User: The target is an Hpt protein from Desulfovibrionaceae: MDSELIKIVEKHLLDKVGLPSEKLVDFLKETSIHLKGLMDALDEGIDEGQFEVVVSSAHTLKGSLVNLGLDELSKIAGNIETAAFSTSPLYLSCYFMRLRKMLISLLDYADKK

The starting binder is a nanobody: EVQLVESGGGLVQPGGSLRLSCAASGFTSTEFYIIGWVRRAPGKGEELVARLIPVLGRTSYADSVKGRFTISADISKNTAYLQMNSLRVEDTAVYYCARSHLLLGDSIDYFDYWGQGTLVTVSS

This is the structural model for those sequences.
């Protein structure tokens, strides 16, 4: 695991949230599962043209990313939320793929031990 | 399949005590949830009376109940409690337990899961 993302999230959880250090691994595993579920719902919503699923999934993801100290990534989720009623699924897919790429080490955390 | 079930409400005299319980099922890693007790008095809006974040060991209380109410949880029994002491007539309300995952949430005022409520009546 060589991601700066995980280090940023760990520091935020320890310093701002006050999470006990012995709970970091378990918390990050649960975080990975929740975020992966949201990303999967968002991906399917974009692919199927399910506007309300895109809005709700992106909204929840935006809040979750703020809670993790990932403000810049949260803005990308906010862009997806704002553009969800757009007639251009191609743009939504581009935002989604960028977000997924930037989050990959966190999304895969529970699978990589 | 997630459920929250309150119990322990009833009629009590002013100055008395009551302990509410909230049994939860279908939750995993319950220590990572925010647990709350919310009350609705007749003709009034909702008031968050107590909040607990078990993994952080953090609690907070509404000013109206500070020093009288205590929130706690037994993680092994997946049950939360509200100990209410020195009860007053103005504590009369339906009390709801609620939960939200620590990472999920658009607002601190929203909980994702709610119980059905239990009535507490404080009357002489």

Where do they meet?

Expert: On a mostly helical surface. With each chain numbered sequentially, not by an antibody scheme, the binder's CDR1 loop lies against target Lys23, Asp26, Phe27 and Glu30. CDR2 reaches target Val17, Leu19 and Lys23, while CDR3 meets residues including Phe27, Thr31, His59 and Asn67. All structures and outcomes here come from computation, not measurement.

User: Binder Phe32, in CDR1, rests against target Asp26, Phe27 and Glu30. Does Phe32 to Trp gain or lose affinity?

Expert: It is predicted to lose affinity, so the starting design remains the baseline. No reliable pose emerges, though the larger indole may be hard to accommodate.

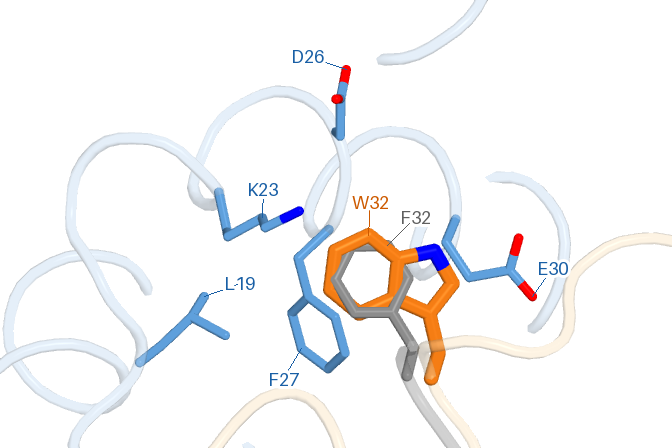
Phe32 to Trp, with the old side chain gray, the new one orange, and target Leu19, Lys23, Asp26, Phe27 and Glu30 blue. Throughout, dashed lines are the polar contacts of just the one model drawn; the discussion ignores those that don't recur across predictions.

User: Is Phe32 to Met, at that same patch, deleterious to binding?

Expert: Yes, it is predicted to be deleterious, and Phe32 stays. The pose is again uncertain. Methionine is hydrophobic too, but its flexible chain may be a poor replacement for a flat ring.

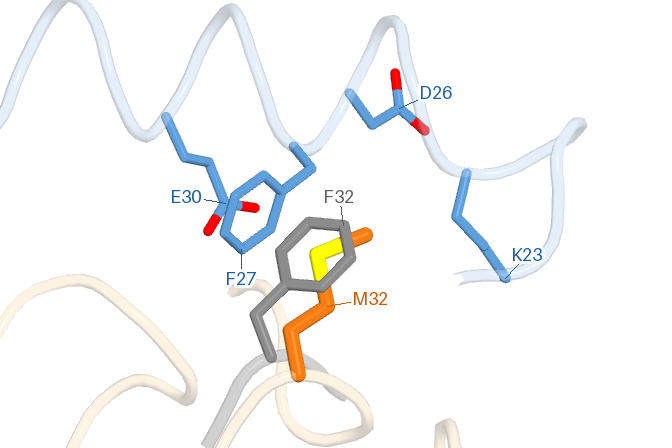
Phe32 to Met, with target Lys23, Asp26, Phe27 and Glu30.

User: Binder Leu56, in CDR2, touches target Val17 and Leu19. How does Leu56 to Ile alter the interaction?

Expert: The modelled interaction is enhanced, and this variant becomes the baseline. Ile56 only grazes target Val17 and Gly18, but binder Phe32 picks up target Leu19 and Lys23. The benefit may therefore be indirect, arising from how the loops settle.

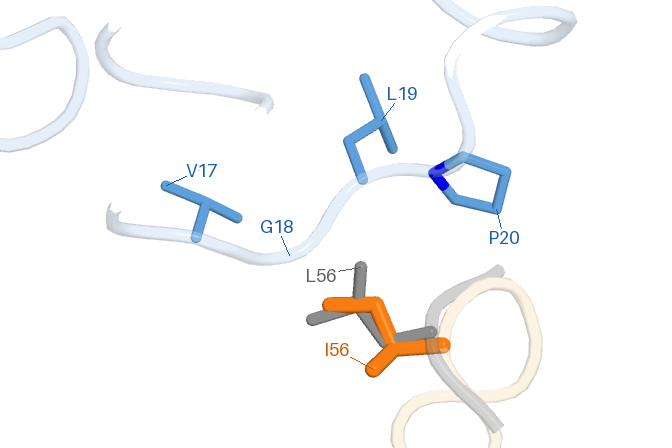
Leu56 to Ile, with target Val17, Gly18, Leu19 and Pro20.

User: Binder Ser29, in CDR1, hydrogen-bonds to target Glu30. Binder Leu103, in CDR3, contacts target Phe27, Thr31, His34 and Leu68, with a backbone hydrogen bond to Asn67. Do Ser29 to Gly and Leu103 to Tyr together make a better binder?

Expert: Yes, the prediction is that they do, and both carry forward. Gly29 just brushes target Glu30, while Tyr103 lies against target Thr31, His34, Leu35, Leu38 and Ser64. The longer ring may fill more space between the helices, but neither substitution can be credited alone.

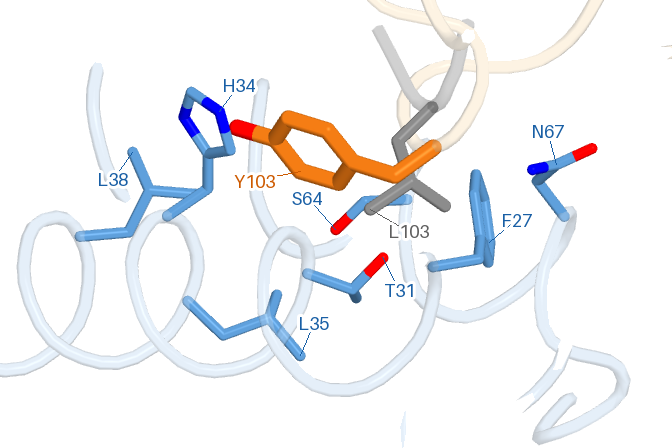
Leu103 to Tyr, with target Phe27, Thr31, His34, Leu35, Leu38, Ser64 and Asn67.

User: Binder Phe32 now touches target Lys23, Asp26, Phe27 and Glu30. Does Phe32 to Lys gain or lose affinity against the baseline?

Expert: It loses a great deal of predicted affinity and is dropped. There is no dependable pose to inspect. Although lysine could in principle pair with the nearby acids, this patch seems to prefer a ring to a positive charge.

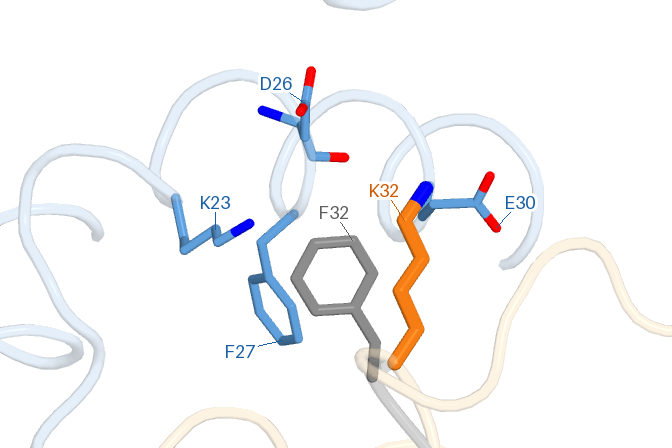
Phe32 to Lys, laid onto the earlier design's pose, with target Lys23, Asp26, Phe27 and Glu30.

User: Binder Ile34, in CDR1, makes no consistent target contact. Is Ile34 to Val deleterious?

Expert: No, it is predicted to be advantageous, and it joins the baseline. Val34 has no consistent contact either. Elsewhere, binder Ile56 gains target Leu19, and binder Leu104 replaces Leu102 against target Phe27. The smaller side chain may let the loops sit differently, though its own contacts explain nothing.

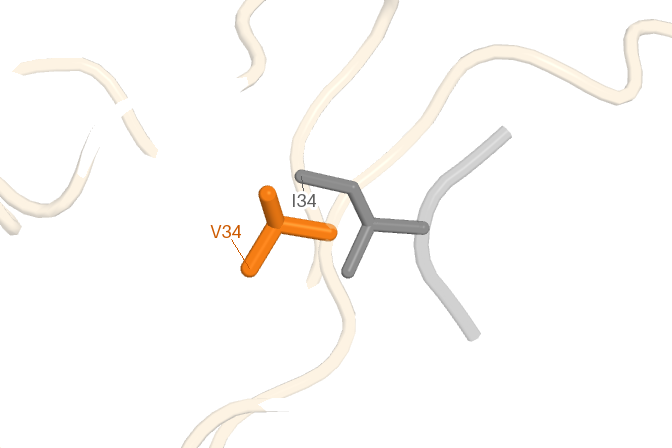
Ile34 to Val, with no target residue close enough to be drawn.

User: Binder Ile56 sits against target Val17, Gly18 and Leu19. How does Ile56 to Tyr alter the interaction?

Expert: The modelled interaction is greatly diminished, so Ile56 stays. The variant cannot be placed with confidence. A large ring with a polar tip may fit poorly where the target's helix gives way to a loop.

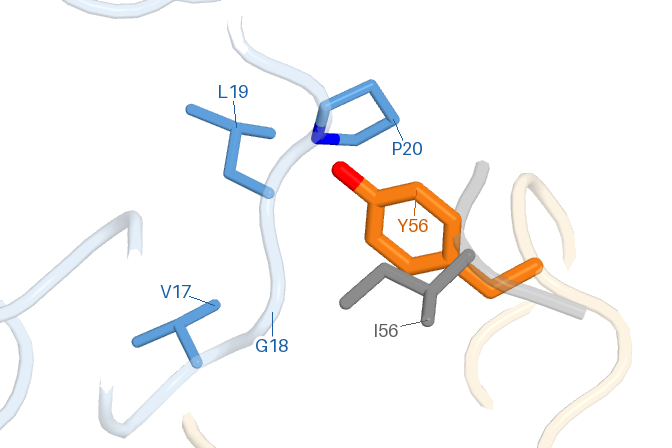
Ile56 to Tyr, with target Val17, Gly18, Leu19 and Pro20.

User: Binder Leu102, in CDR3, touches target Glu30 and His34, and its backbone hydrogen-bonds to Asn67. Would binding be better or worse after Leu102 to Phe?

Expert: Much worse, by prediction, and the baseline holds. Phe102 keeps those contacts and adds target Phe27, but binder Leu104 loses Phe27. The ring may be displacing a neighbour better suited to that spot.

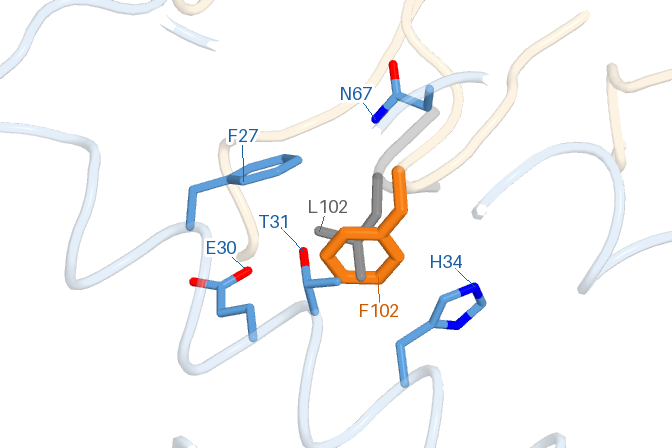
Leu102 to Phe, with target Phe27, Glu30, Thr31, His34 and Asn67.

User: Binder Phe32 covers target Leu19, Lys23, Asp26, Phe27 and Glu30, while Tyr110, in CDR3, covers target His59, Lys62 and Gly63. Do Phe32 to Tyr and Tyr110 to Ser make a better binder?

Expert: No, a far worse one is predicted, and neither is kept. Tyr32 retains the packing and adds a hydrogen bond to target Asp26. Binder His101 gains one to target Glu30, and binder Leu102 and Tyr103 reach target Phe27 and Thr31, respectively. However, Ser110 has no lasting contact, and binder Ile56 leaves target Val17, Gly18 and Leu19. The lost packing plausibly outweighs the gains, though the blame cannot be divided between the substitutions.

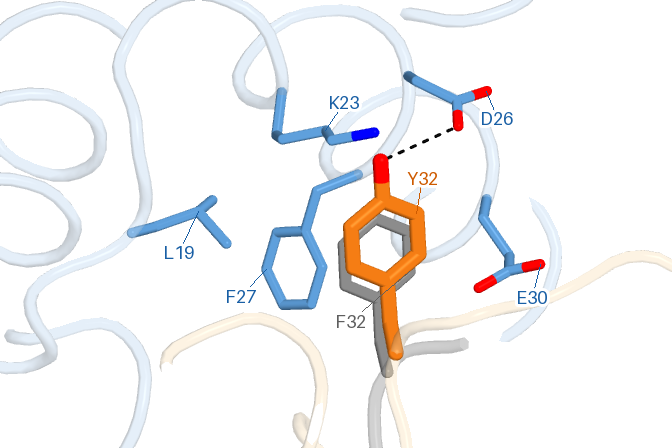
Phe32 to Tyr, with target Leu19, Lys23, Asp26, Phe27 and Glu30.

User: Does Ile56 to Gly, removing the binder side chain that meets target Val17, Gly18 and Leu19, gain or lose affinity?

Expert: Predicted affinity falls sharply, so Ile56 remains. Gly56 only skims target Gly18 and Pro20, and the pose shifts. Binder Leu102 trades target Glu30 and His34 for Val17 and Phe27, while binder Leu104 loses Phe27. This suggests that an aliphatic side chain at position 56 helps hold the binder in place.

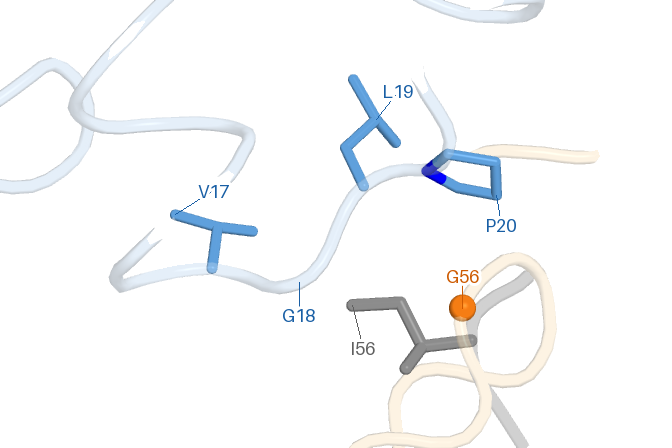
Ile56 to Gly, with target Val17, Gly18, Leu19 and Pro20.

User: Binder His101, in CDR3, lightly touches target His34, and Tyr110 rests on target His59, Lys62 and Gly63. Is His101 to Asn with Tyr110 to Asn deleterious?

Expert: Yes, severely so in the prediction, and both are discarded. Asn101 makes no stable contact and Asn110 merely grazes target Gly63, although binder Leu102 gains target Phe27. Losing the tyrosine's broad surface is a likely cause, but position 101 may contribute.

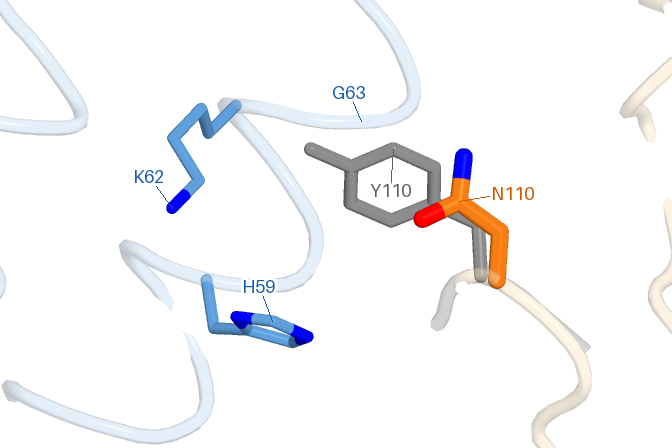
Tyr110 to Asn, with target His59, Lys62 and Gly63.

User: Starting from those same contacts, how do His101 to Thr and Tyr110 to Ser alter the interaction?

Expert: The computed interaction is greatly diminished, leaving the baseline unchanged. No trustworthy pose results. Small polar residues probably cannot replace the rings' packing, although this pair does not isolate either position.

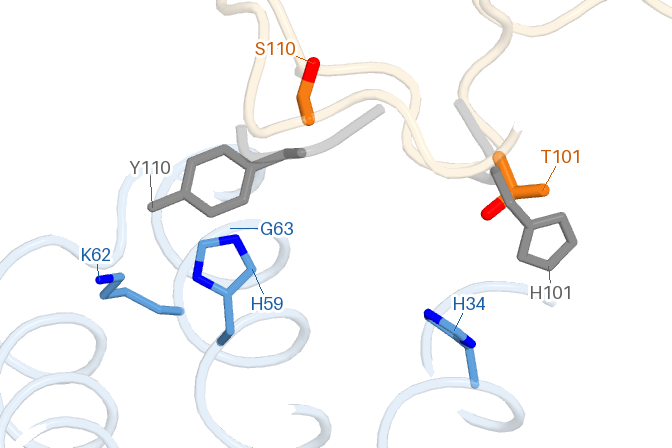
Tyr110 to Ser and His101 to Thr, laid onto the earlier design's pose, with target His34, His59, Lys62 and Gly63.

User: Binder Leu102 still meets target Glu30, His34 and, through its backbone, Asn67. Would binding be better or worse after Leu102 to Tyr?

Expert: It is expected to be much worse, so Leu102 stays. The new contacts are uncertain, but the similar result with phenylalanine suggests that aromatic bulk is unwelcome here.

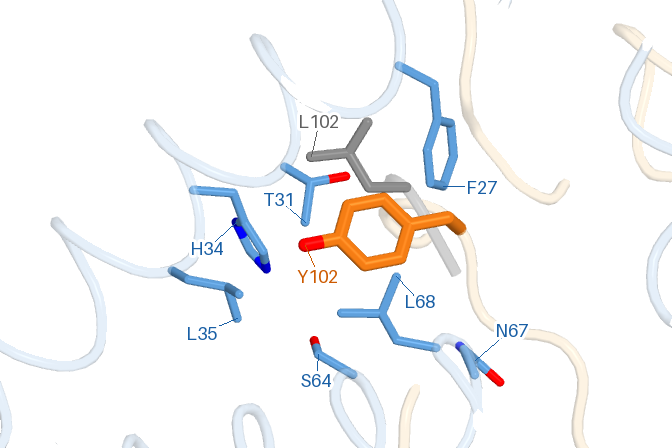
Leu102 to Tyr, with target Phe27, Thr31, His34, Leu35, Ser64, Asn67 and Leu68.

User: In the current baseline, binder Tyr103 leans on target Asn67. Does Tyr103 to Thr make a better binder?

Expert: No, a far worse one by prediction, and it is set aside. It yields no clear pose. Threonine may be too short, or its branching near the backbone may disturb CDR3.

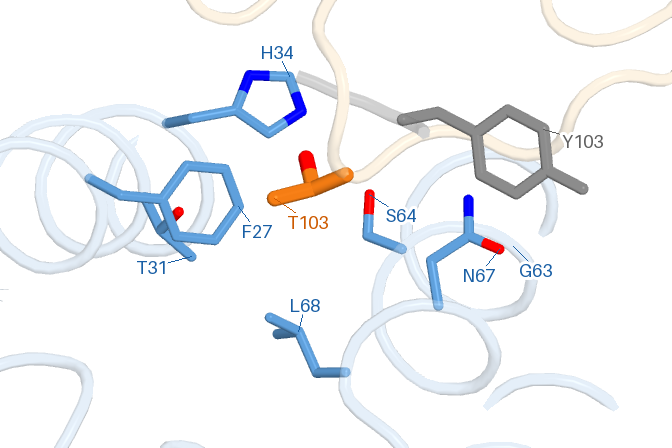
Tyr103 to Thr, with target Phe27, Thr31, His34, Gly63, Ser64, Asn67 and Leu68.

User: Binder Phe32 spans target Leu19, Lys23, Asp26, Phe27 and Glu30. Does Phe32 to Arg gain or lose affinity?

Expert: It loses heavily in predicted affinity, and Phe32 is retained. The placement is unreliable, but as with lysine, a flexible charged chain probably suits target Leu19 and Phe27 poorly.

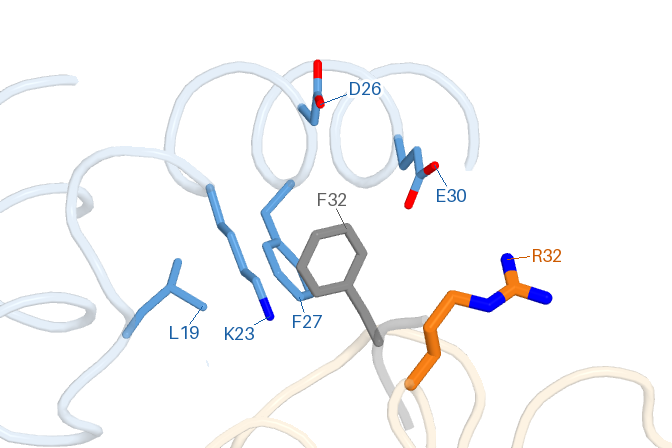
Phe32 to Arg, with target Leu19, Lys23, Asp26, Phe27 and Glu30.

User: Is Tyr103 to Gln, replacing the binder ring against target Asn67, deleterious?

Expert: Yes, it is predicted to be strongly deleterious, so Tyr103 stays. No convincing pose appears. Glutamine reaches farther than threonine, which hints that hydrophobic bulk matters here beyond length alone.

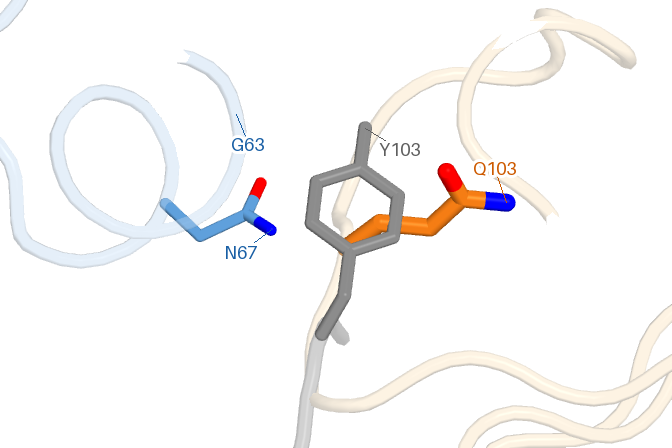
Tyr103 to Gln, with target Gly63 and Asn67.

User: Binder Ile56 contacts target Val17, Gly18 and Leu19. How does Ile56 to Leu, restoring the starting residue, alter the interaction?

Expert: It leaves the modelled interaction about the same, and the baseline keeps Ile56. Leu56 settles against target Leu19 and Pro20. Either isomer seems able to serve this patch, so isoleucine's earlier advantage may depend on the surrounding sequence.

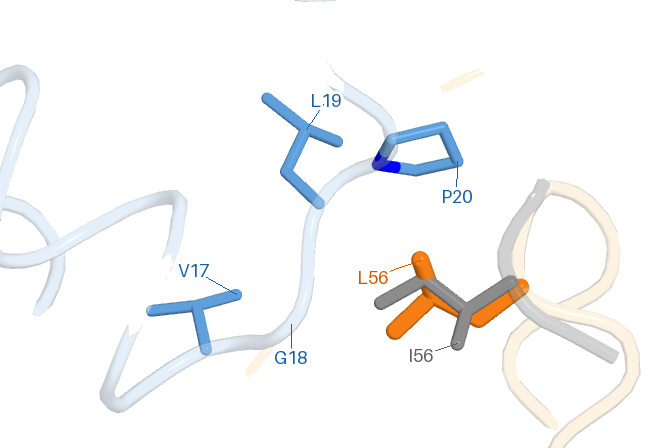
Ile56 to Leu, with target Val17, Gly18, Leu19 and Pro20.

User: Which design is best overall?

Expert: The one carrying Ser29 to Gly, Ile34 to Val, Leu56 to Ile and Leu103 to Tyr: EVQLVESGGGLVQPGGSLRLSCAASGFTGTEFYVIGWVRRAPGKGEELVARLIPVIGRTSYADSVKGRFTISADISKNTAYLQMNSLRVEDTAVYYCARSHLYLGDSIDYFDYWGQGTLVTVSS

It is predicted to bind far better than the starting design, with a confidently modelled interface.

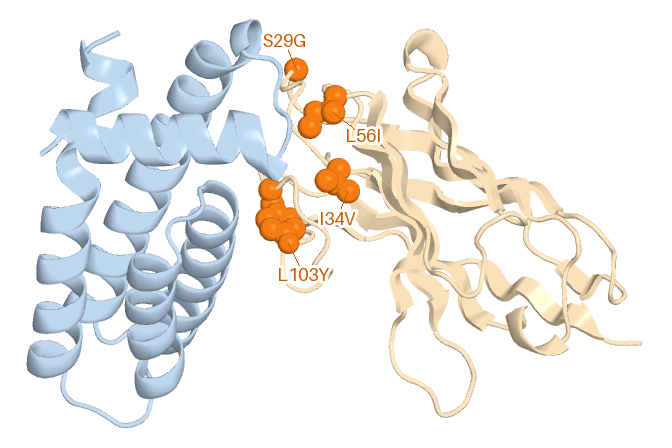
The whole final complex, with the target pale blue, the binder pale orange, and side chains that differ from the start as orange spheres.

User: What does this target want from a binder?

Expert: The predictions favor well-sized hydrophobic side chains across the binder's loops. That means Phe32 on the patch around target Phe27, isoleucine or leucine at 56 beside target Leu19, Leu102 against target Glu30 and His34, and Tyr103 by target Asn67. They also favor valine over isoleucine at binder position 34, and probably Tyr110 over target His59, Lys62 and Gly63, although that evidence comes only from paired substitutions.

In the final model, binder Leu104 covers target Val17 and Phe27, and polar links accompany the packing. Binder Glu31 forms a salt bridge with target Lys23, while binder Thr30 and Arg58 hydrogen-bond to target Glu30 and the Val17 backbone, respectively. The CDR3 backbone bonds to target Asn67 and His59.

On the binder, the predictions argue against tryptophan, methionine or a positive charge at 32, glycine or tyrosine at 56, phenylalanine or tyrosine at 102, and smaller polar residues at 103 and probably 110. They favor preserving the existing packing over adding contacts at its expense.